# Refining a nanobody against the protease Prp

The starting design is a 119-residue nanobody whose CDR2 and CDR3 loops lie along a helix and the neighbouring strand of its target, the ribosomal processing cysteine protease Prp from Lactobacillaceae.

Target: MIKATIKRYRGHVSGFTITGHADAGEYGQDIVCSAVSVLSITTVNGLQEVIGLDVDVDSDDDNGGYLSVNVPVVSDSKKRIQADAVLNTFANGMADIAESYSKYIKLNTAK

Starting design: EVQLVESGGGLVKPGGSLRLSCAASGFSSSIIYSAWFRQAPGKEREFVSKILRRGRTFYADSVKGRFTISRDNAKNSLYLQMNSLRAEDTAVYYCARMTVSELIFKSIWGQGTLVTVSS

Modelled complex:
């Protein structure tokens, strides 16, 4: 089972964690892992390459799969608005995946 | 499979300079970024600098203006030019890559090269 946690600070998405991994066992699990991975990759690239934020990305595939993304406090107001749009899009997409594939993924919100 | 090997570490006096190199061997998946990290004795590993796939760079505040990350894609190599070195820069320096392989984020690390800044 994949566990996704969306982190918030003062109402804004400040990061996320993904734990668990695509096991070669279940077809439905492979689809969910691919969806989560693409959404995570495009979000990280959007923040880093498109907006130009120094995003903290940490991963460890040896311990059952682990990805942690932390977005720095953004002082520039335009970049803050852009980051919020990208991160809220991520959160909405993850919620949609978790609703559609509740057997394979659990979504939590944490601070 | 990719292997990263750092070189160029050594002993240098405060105010001096060193250039670190990181040679990559083997096949590489999609690279998110290449980076330098460092670990001083008794401390946690800390970020130094990264360069994104399309060339944007980032630096830790402690090294801005003194260190420059660069790469040579033809040689599959990453570099760190370190100027105005200080005693607090003493650490083992690690080359790293954040990659995506089969839609999985993977971190790849070298074994490190020691930089000692001492009178």
């Amino acid at each position: 089972m994949i566990k996704a946690t969306i982190k918030r600070y003062r109402g804004h998405v400040s990061g996320f964690t993904i734990t668990g991994h695509a096991d070669a066992g279940e077809y439905g699990q492979d689809i969910v892992c691919s969806a989560v991975s693409v959404l995570s990759i495009t979000t990280v690239n959007g923040l880093q390459e498109v907006i130009g934020l120094d995003v903290d990305v940490d991963s460890d595939d040896d311990n059952g799969g682990y990805l942690s993304v932390n977005v720095p406090v953004v002082s520039d107001s335009k970049k803050r608005i852009q980051a919020d749009a990208v991160l809220n899009t991520f959160a909405n997409g993850m919620a949609d995946i978790a609703e559609s594939y509740s057997k394979y993924i659990k979504l939590n919100t944490a601070k | 499979e990719v292997q990263l090997v750092e070189s160029g570490g050594g002993l240098v006096k405060p105010g001096g300079s060193l250039r670190l190199s990181c040679a990559a061997s083997g096949f590489s998946s999609s690279i998110i970024y290449s980076a330098w990290f460092r670990q001083a004795p008794g401390k946690e590993r800390e970020f130094v600098s990264k360069i994104l796939r399309r060339g944007r760079t980032f630096y830790a505040d402690s090294v801005k203006g003194r260190f420059t990350i660069s790469r040579d894609n033809a040689k599959n190599s990453l570099y760190l030019q370190m100027n105005s070195l200080r005693a607090e820069d003493t650490a083992v320096y690690y080359c790293a890559r954040m990659t995506v392989s089969e839609l999985i984020f993977k971190s790849i690390w070298g074994q490190g090269t020691l930089v000692t800044v001492s009178s």

All structures and outcomes here come from computation, not experiment. Numbering is sequential along each chain, not by an antibody scheme, and residues belong to the binder unless marked as the target's. Each mutant is built on and compared with the best design so far, called the reference.

## Mutant 1

R54 rests on target E49, and L103 on target S34 and V38. Does R54→Y + L103→I hold the target more tightly?

Result: Seemingly not; its predicted grip loosens. No reliable pose emerges to explain why.

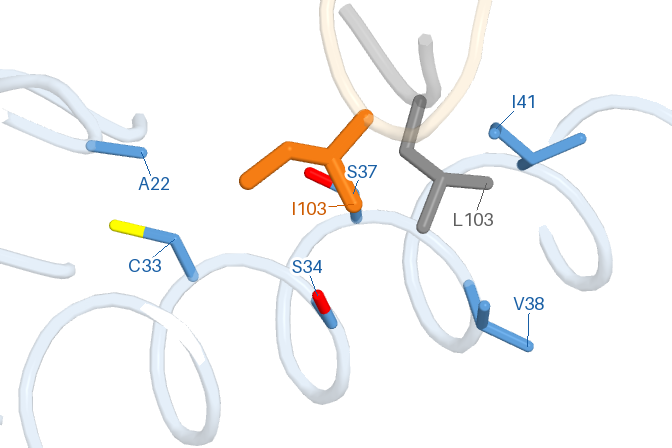
L103→I is overlaid on the earlier pose near target S34 and V38, with the old side chain gray, the new orange and target residues blue. Throughout, dashed lines are the polar contacts of just the one model drawn; some don't hold up in repeat predictions, and the text doesn't count them.

## Mutant 2

F58 covers target G52, L53 and D54; F105 nestles among target S40, I41, V44 and L67. Would F58→K + F105→V strengthen the grip?

Result: No, predicted binding weakens. The pose is uncertain, but losing both rings probably sacrifices packing.

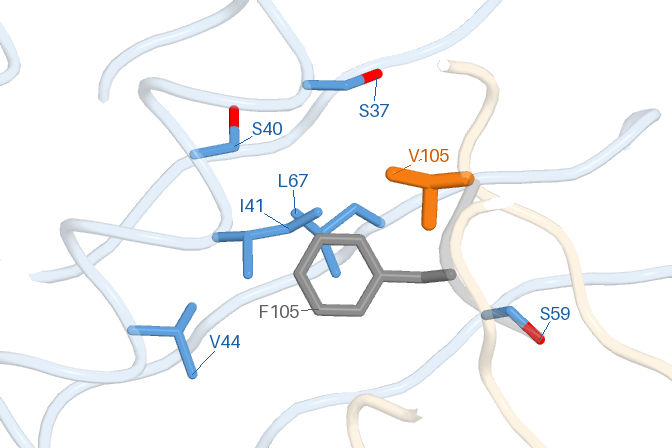
F105→V appears beside target I41, V44 and L67.

## Mutant 3

At the same two contact sites, does F58→I + F105→Y leave the target more firmly bound?

Result: No, less firmly in the prediction, with no dependable pose. Tyrosine's hydroxyl may fit poorly, or the ring at 58 may be missed.

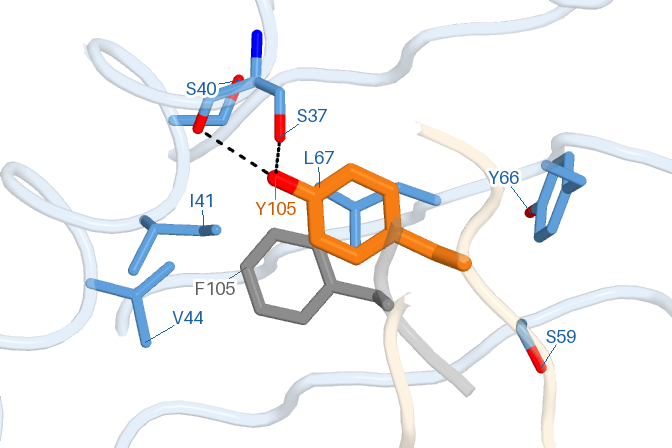
F105→Y is shown with target S40, I41 and L67.

## Mutant 4

M98 lies against target V57 and S59, and F105 against the target helix. Would M98→L + F105→W outcompete the reference?

Result: Yes, it is predicted to, and becomes the reference. L98 retains target V57, though K106 leaves target D61. W105 keeps phenylalanine's contacts and hydrogen-bonds to target S40, suggesting that a broad ring with a donor suits this mostly nonpolar patch.

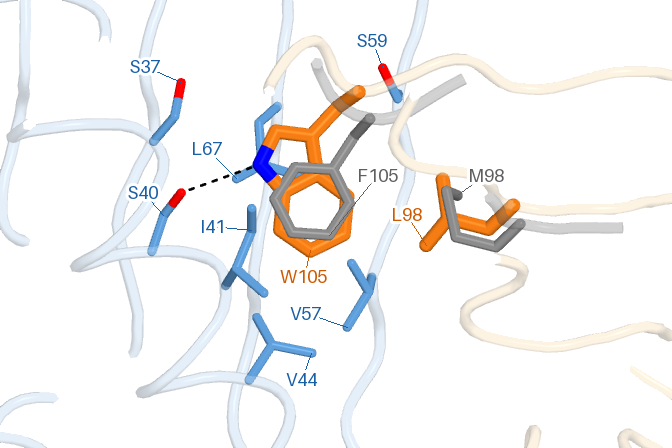
M98→L + F105→W appears among target S40, I41, V57 and L67.

## Mutant 5

R54 touches target E49, while I104 has no steady partner. What happens to binding with R54→H + I104→T?

Result: Predicted binding deteriorates. H54 hydrogen-bonds to target E49, and T104 grazes target H21. Losing positive charge beside glutamate may outweigh the new bond.

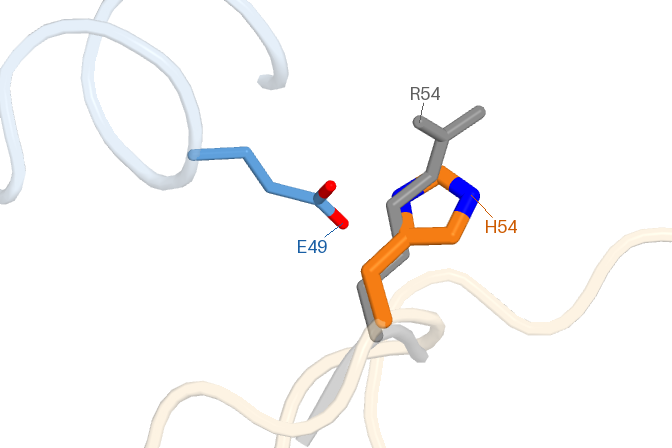
R54→H is drawn beside target E49.

## Mutant 6

F58 sits on the target loop around L53, and L103 on target S34 and V38. How does binding shift with F58→D + L103→N?

Result: Predicted binding shifts sharply downward, leaving no trustworthy pose. Polar replacements probably forfeit hydrophobic packing, and aspartate could repel target D54.

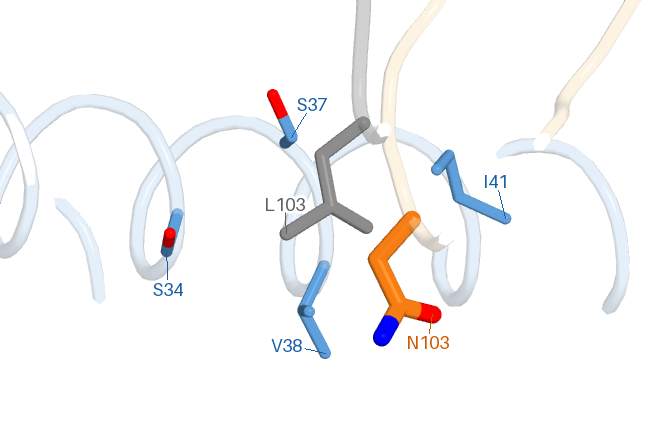
L103→N appears near target S34, S37 and V38.

## Mutant 7

I32, in CDR1, brushes target V44, N45 and Q48; S107 hydrogen-bonds to the backbone of target S59. Does I32→M + S107→T hold on more tightly?

Result: Seemingly not; the modelled grip loosens. M32 packs against target V44 and N45, and T107 bonds backbone to backbone with target S59, so the contacts leave the loss unexplained.

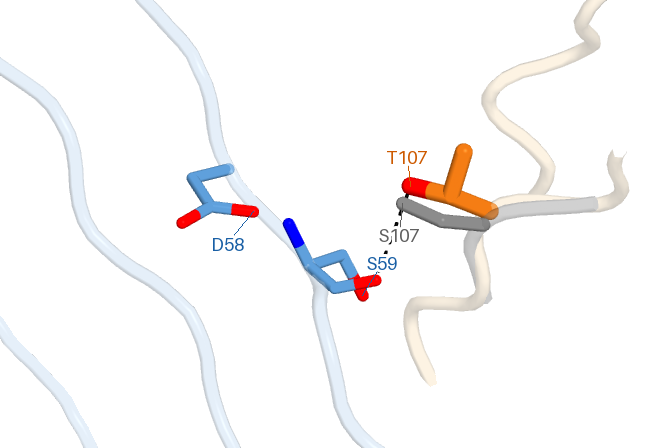
S107→T is shown beside target D58 and S59.

## Mutant 8

Y33 hydrogen-bonds to the backbone of target V57, and L52 leans on target Q48 and E49. Would Y33→L + L52→T strengthen the grip?

Result: No, it is predicted to weaken it. The pose is unresolved, but leucine's lack of a hydroxyl may contribute.

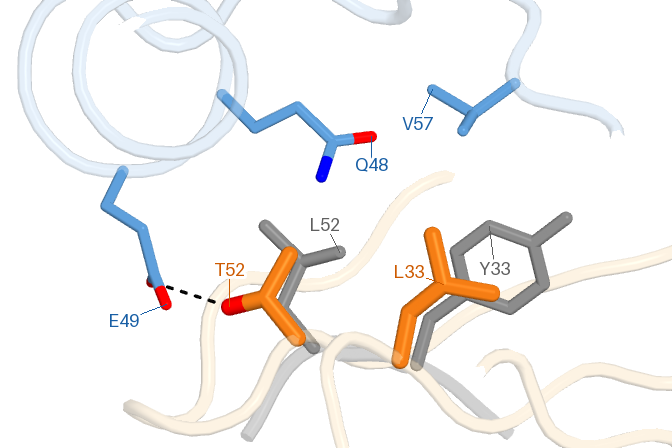
Y33→L + L52→T appears with target Q48, E49 and V57.

## Mutant 9

I32 skims the target helix, and R56 lies over target G52. Does I32→E + R56→Q leave the target more firmly bound?

Result: No, far less firmly by prediction, without a credible pose. Placing a charge near nonpolar target V44 could be costly.

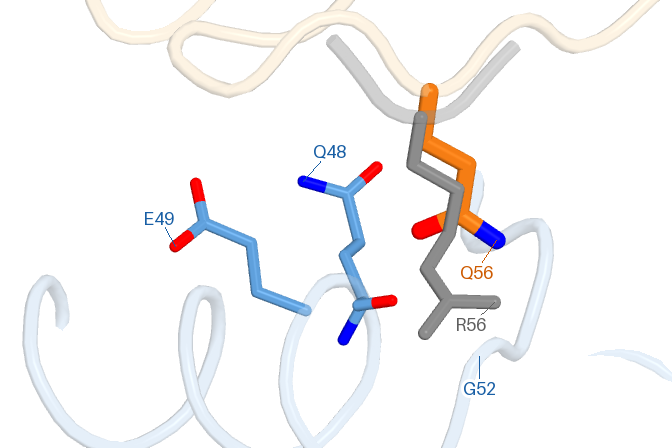
R56→Q is drawn near target E49 and G52.

## Mutant 10

R54 contacts target E49, and R56 target G52. Would R54→K + R56→L outcompete the reference?

Result: Yes, it is expected to, and both replacements carry forward. Each keeps its partner, while F58 loses target G52. Lysine preserves the charge, and leucine may cover the glycine more snugly.

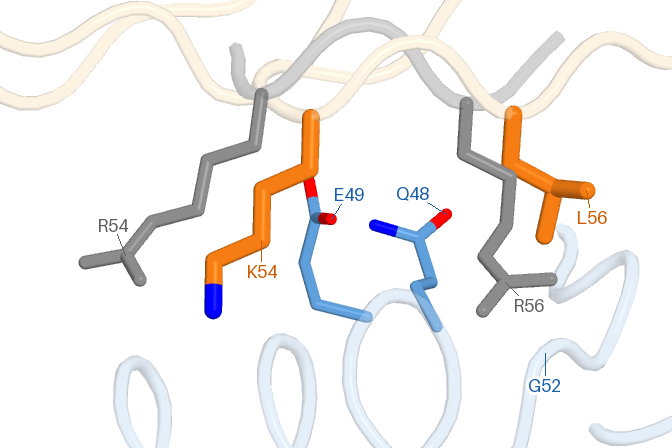
R54→K + R56→L appears beside target E49 and G52.

## Mutant 11

Y33 bonds to target V57; L103 touches target S34 and V38, its backbone bonding to target S37. What happens with Y33→T + L103→G?

Result: Predicted binding deteriorates greatly. T33 only grazes target Q48, and G103 target S37, while W105 loses its bond to target S40. Shrinking both residues probably removes more than S107's added bonds to target S59 restore.

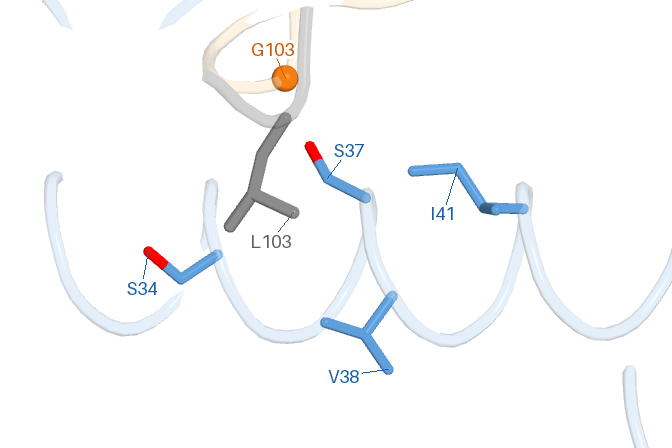
L103→G is shown with target S34, S37 and V38.

## Mutant 12

F58 rests on target L53 and D54, while W105 spans the target helix and strands. How does binding shift with F58→K + W105→L?

Result: Computed binding shifts downward, and the nanobody moves. K58 and K50 form salt bridges with target D56, but K50 loses target D54 and L105 keeps only target I41. Leucine seems too small to replace the ring.

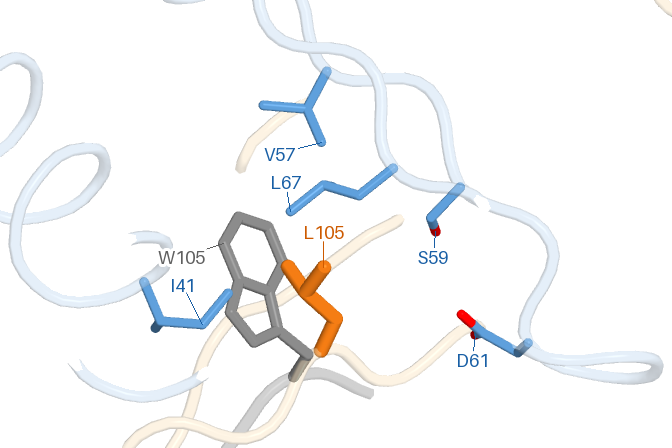
W105→L appears near target I41 and L67, with the old binder overlaid on the new pose.

## Mutant 13

I32 lightly touches the target helix, and Y33 bonds to target V57. Does I32→W + Y33→V hold on more tightly?

Result: Seemingly not; the predicted grip loosens. W32 packs against target I41, V44 and N45, but V33 merely brushes target Q48. The extra packing may not repay tyrosine's lost bond and the contacts lost by K50, L52 and W105.

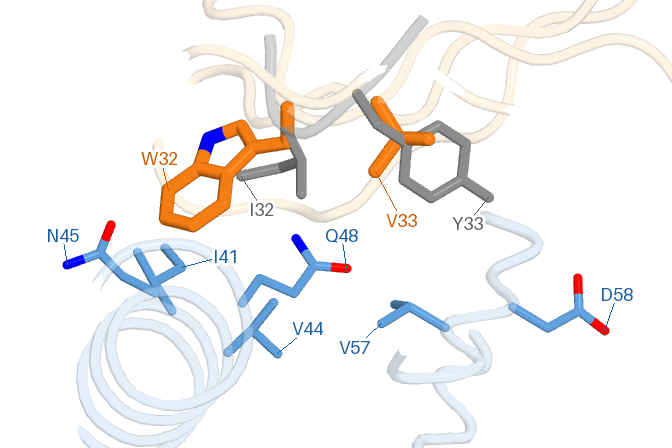
I32→W + Y33→V is drawn with target V44, N45, Q48 and V57.

## Mutant 14

L52 meets target Q48 and E49, while T99 makes no lasting contact. Would L52→I + T99→I strengthen the grip?

Result: Yes, predicted binding strengthens, making this the reference. I52 keeps the same partners, and I99 still has none. I32 gains a backbone hydrogen bond to target Q48 as K50 loses its bond there, and K54 gains bonds to target E49. The replacements may act indirectly by settling the loops.

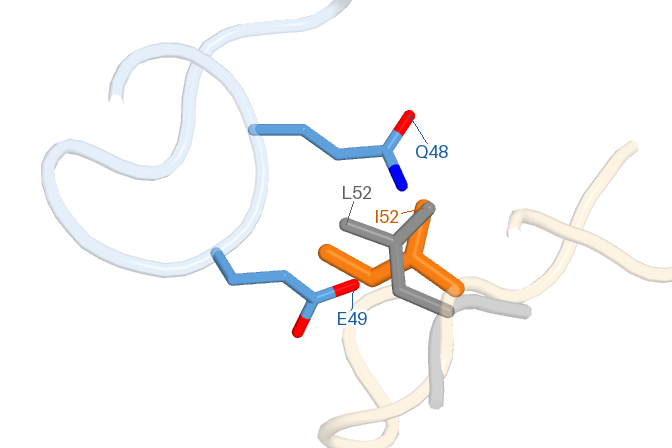
L52→I appears beside target Q48 and E49.

## Mutant 15

R53's backbone bonds to target E49, and L56 covers target G52. Does R53→Y + L56→E leave the target more firmly bound?

Result: No, far less firmly in the model. Y53 keeps the bond, but E56 loses steady contact. Removing positive charge and adding negative charge probably suits this acidic surface poorly.

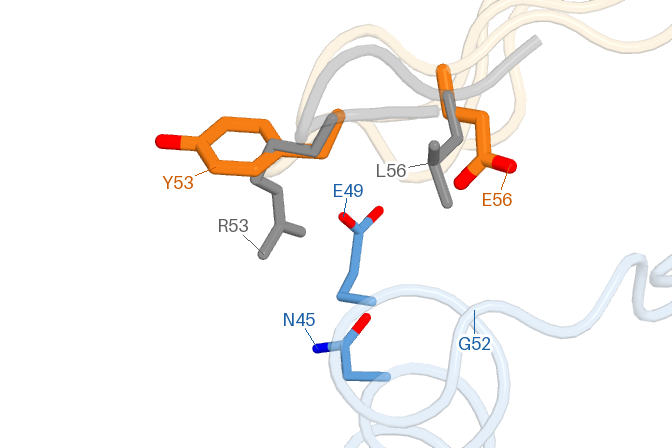
R53→Y + L56→E is shown with target N45, E49 and G52.

## Mutant 16

Y33 bonds to target V57, and I104 just reaches target H21. Would Y33→A + I104→F outcompete the reference?

Result: No, it is predicted to lose heavily. F104 packs against target H21 and R53 gains a salt bridge to target E49, but A33 loses contact. Lost backbone bonds from I32, R53 and K54 may add to the cost.

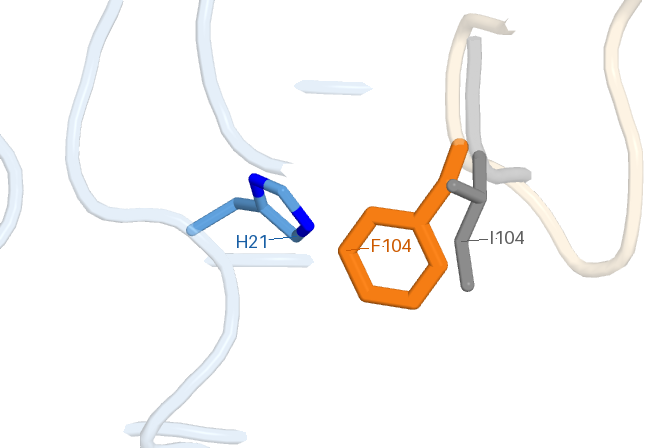
I104→F appears beside target H21.

## Mutant 17

Y33 bonds to target V57, and K106 again rests on target D61. What happens with Y33→M + K106→Y?

Result: Expected binding deteriorates steeply. M33 touches target V57 without bonding, Y106 skims target S59, and I32, R53 and K54 lose backbone bonds. Packing alone seems a poor substitute for Y33's hydrogen bond.

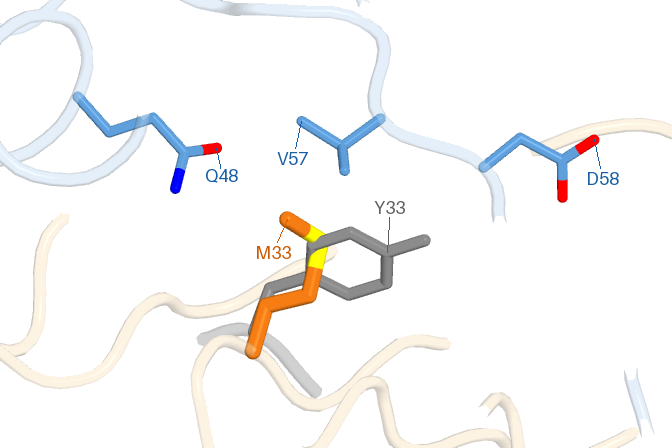
Y33→M is drawn near target Q48, V57 and D58.

## Mutant 18

L98 sits against target V57, and V100 against target I41. How does binding shift with L98→N + V100→L?

Result: Predicted binding shifts far downward, with no convincing pose. Asparagine may mismatch its nonpolar partner, and leucine may crowd the helix.

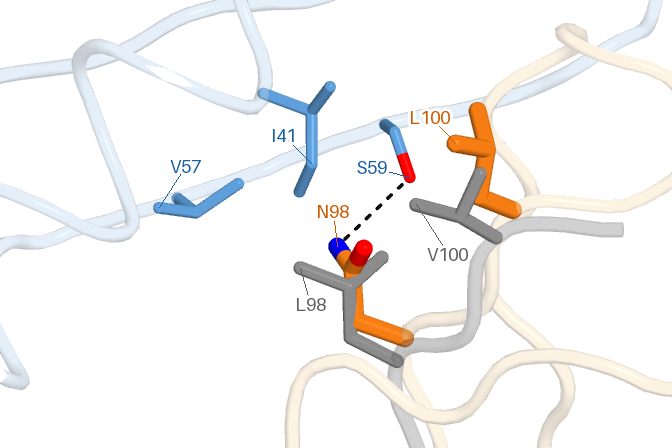
L98→N + V100→L appears with target I41, V57 and S59.

## What does this target want from a binder?

Mutant 14 is the best design overall, carrying L52→I + R54→K + R56→L + M98→L + T99→I + F105→W. It is predicted to bind far better than the start, with moderate confidence in its modelled interface.

Final design: EVQLVESGGGLVKPGGSLRLSCAASGFSSSIIYSAWFRQAPGKEREFVSKIIRKGLTFYADSVKGRFTISRDNAKNSLYLQMNSLRAEDTAVYYCARLIVSELIWKSIWGQGTLVTVSS

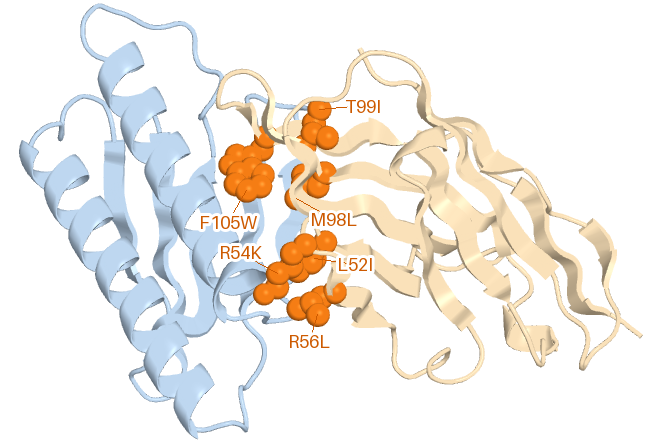
The final complex shows the target in pale blue, the binder in pale orange and side chains changed from the start as orange spheres.

Replacements always came in pairs, so preferences at single positions are inferences. In CDR3, the predictions favor hydrophobic coverage: tryptophan at 105 against target S40, I41, V44 and L67, leucine at 103 against target V38, valine at 100 against target I41, and leucine at 98 against target V57.

In CDR1, they favor tyrosine at 33, bonded to the backbone of target V57. In CDR2, they favor positive charges at 50, 53 and 54 near acidic target D54 and E49, aliphatic side chains at 52 and 56, and phenylalanine at 58.

The predictions argue against acidic residues at 32, 56 or 58, polar residues at 98 or 103, and smaller side chains at 33, 103 or 105. Extra packing from 32 or 104 never made up for the replacement that accompanied it.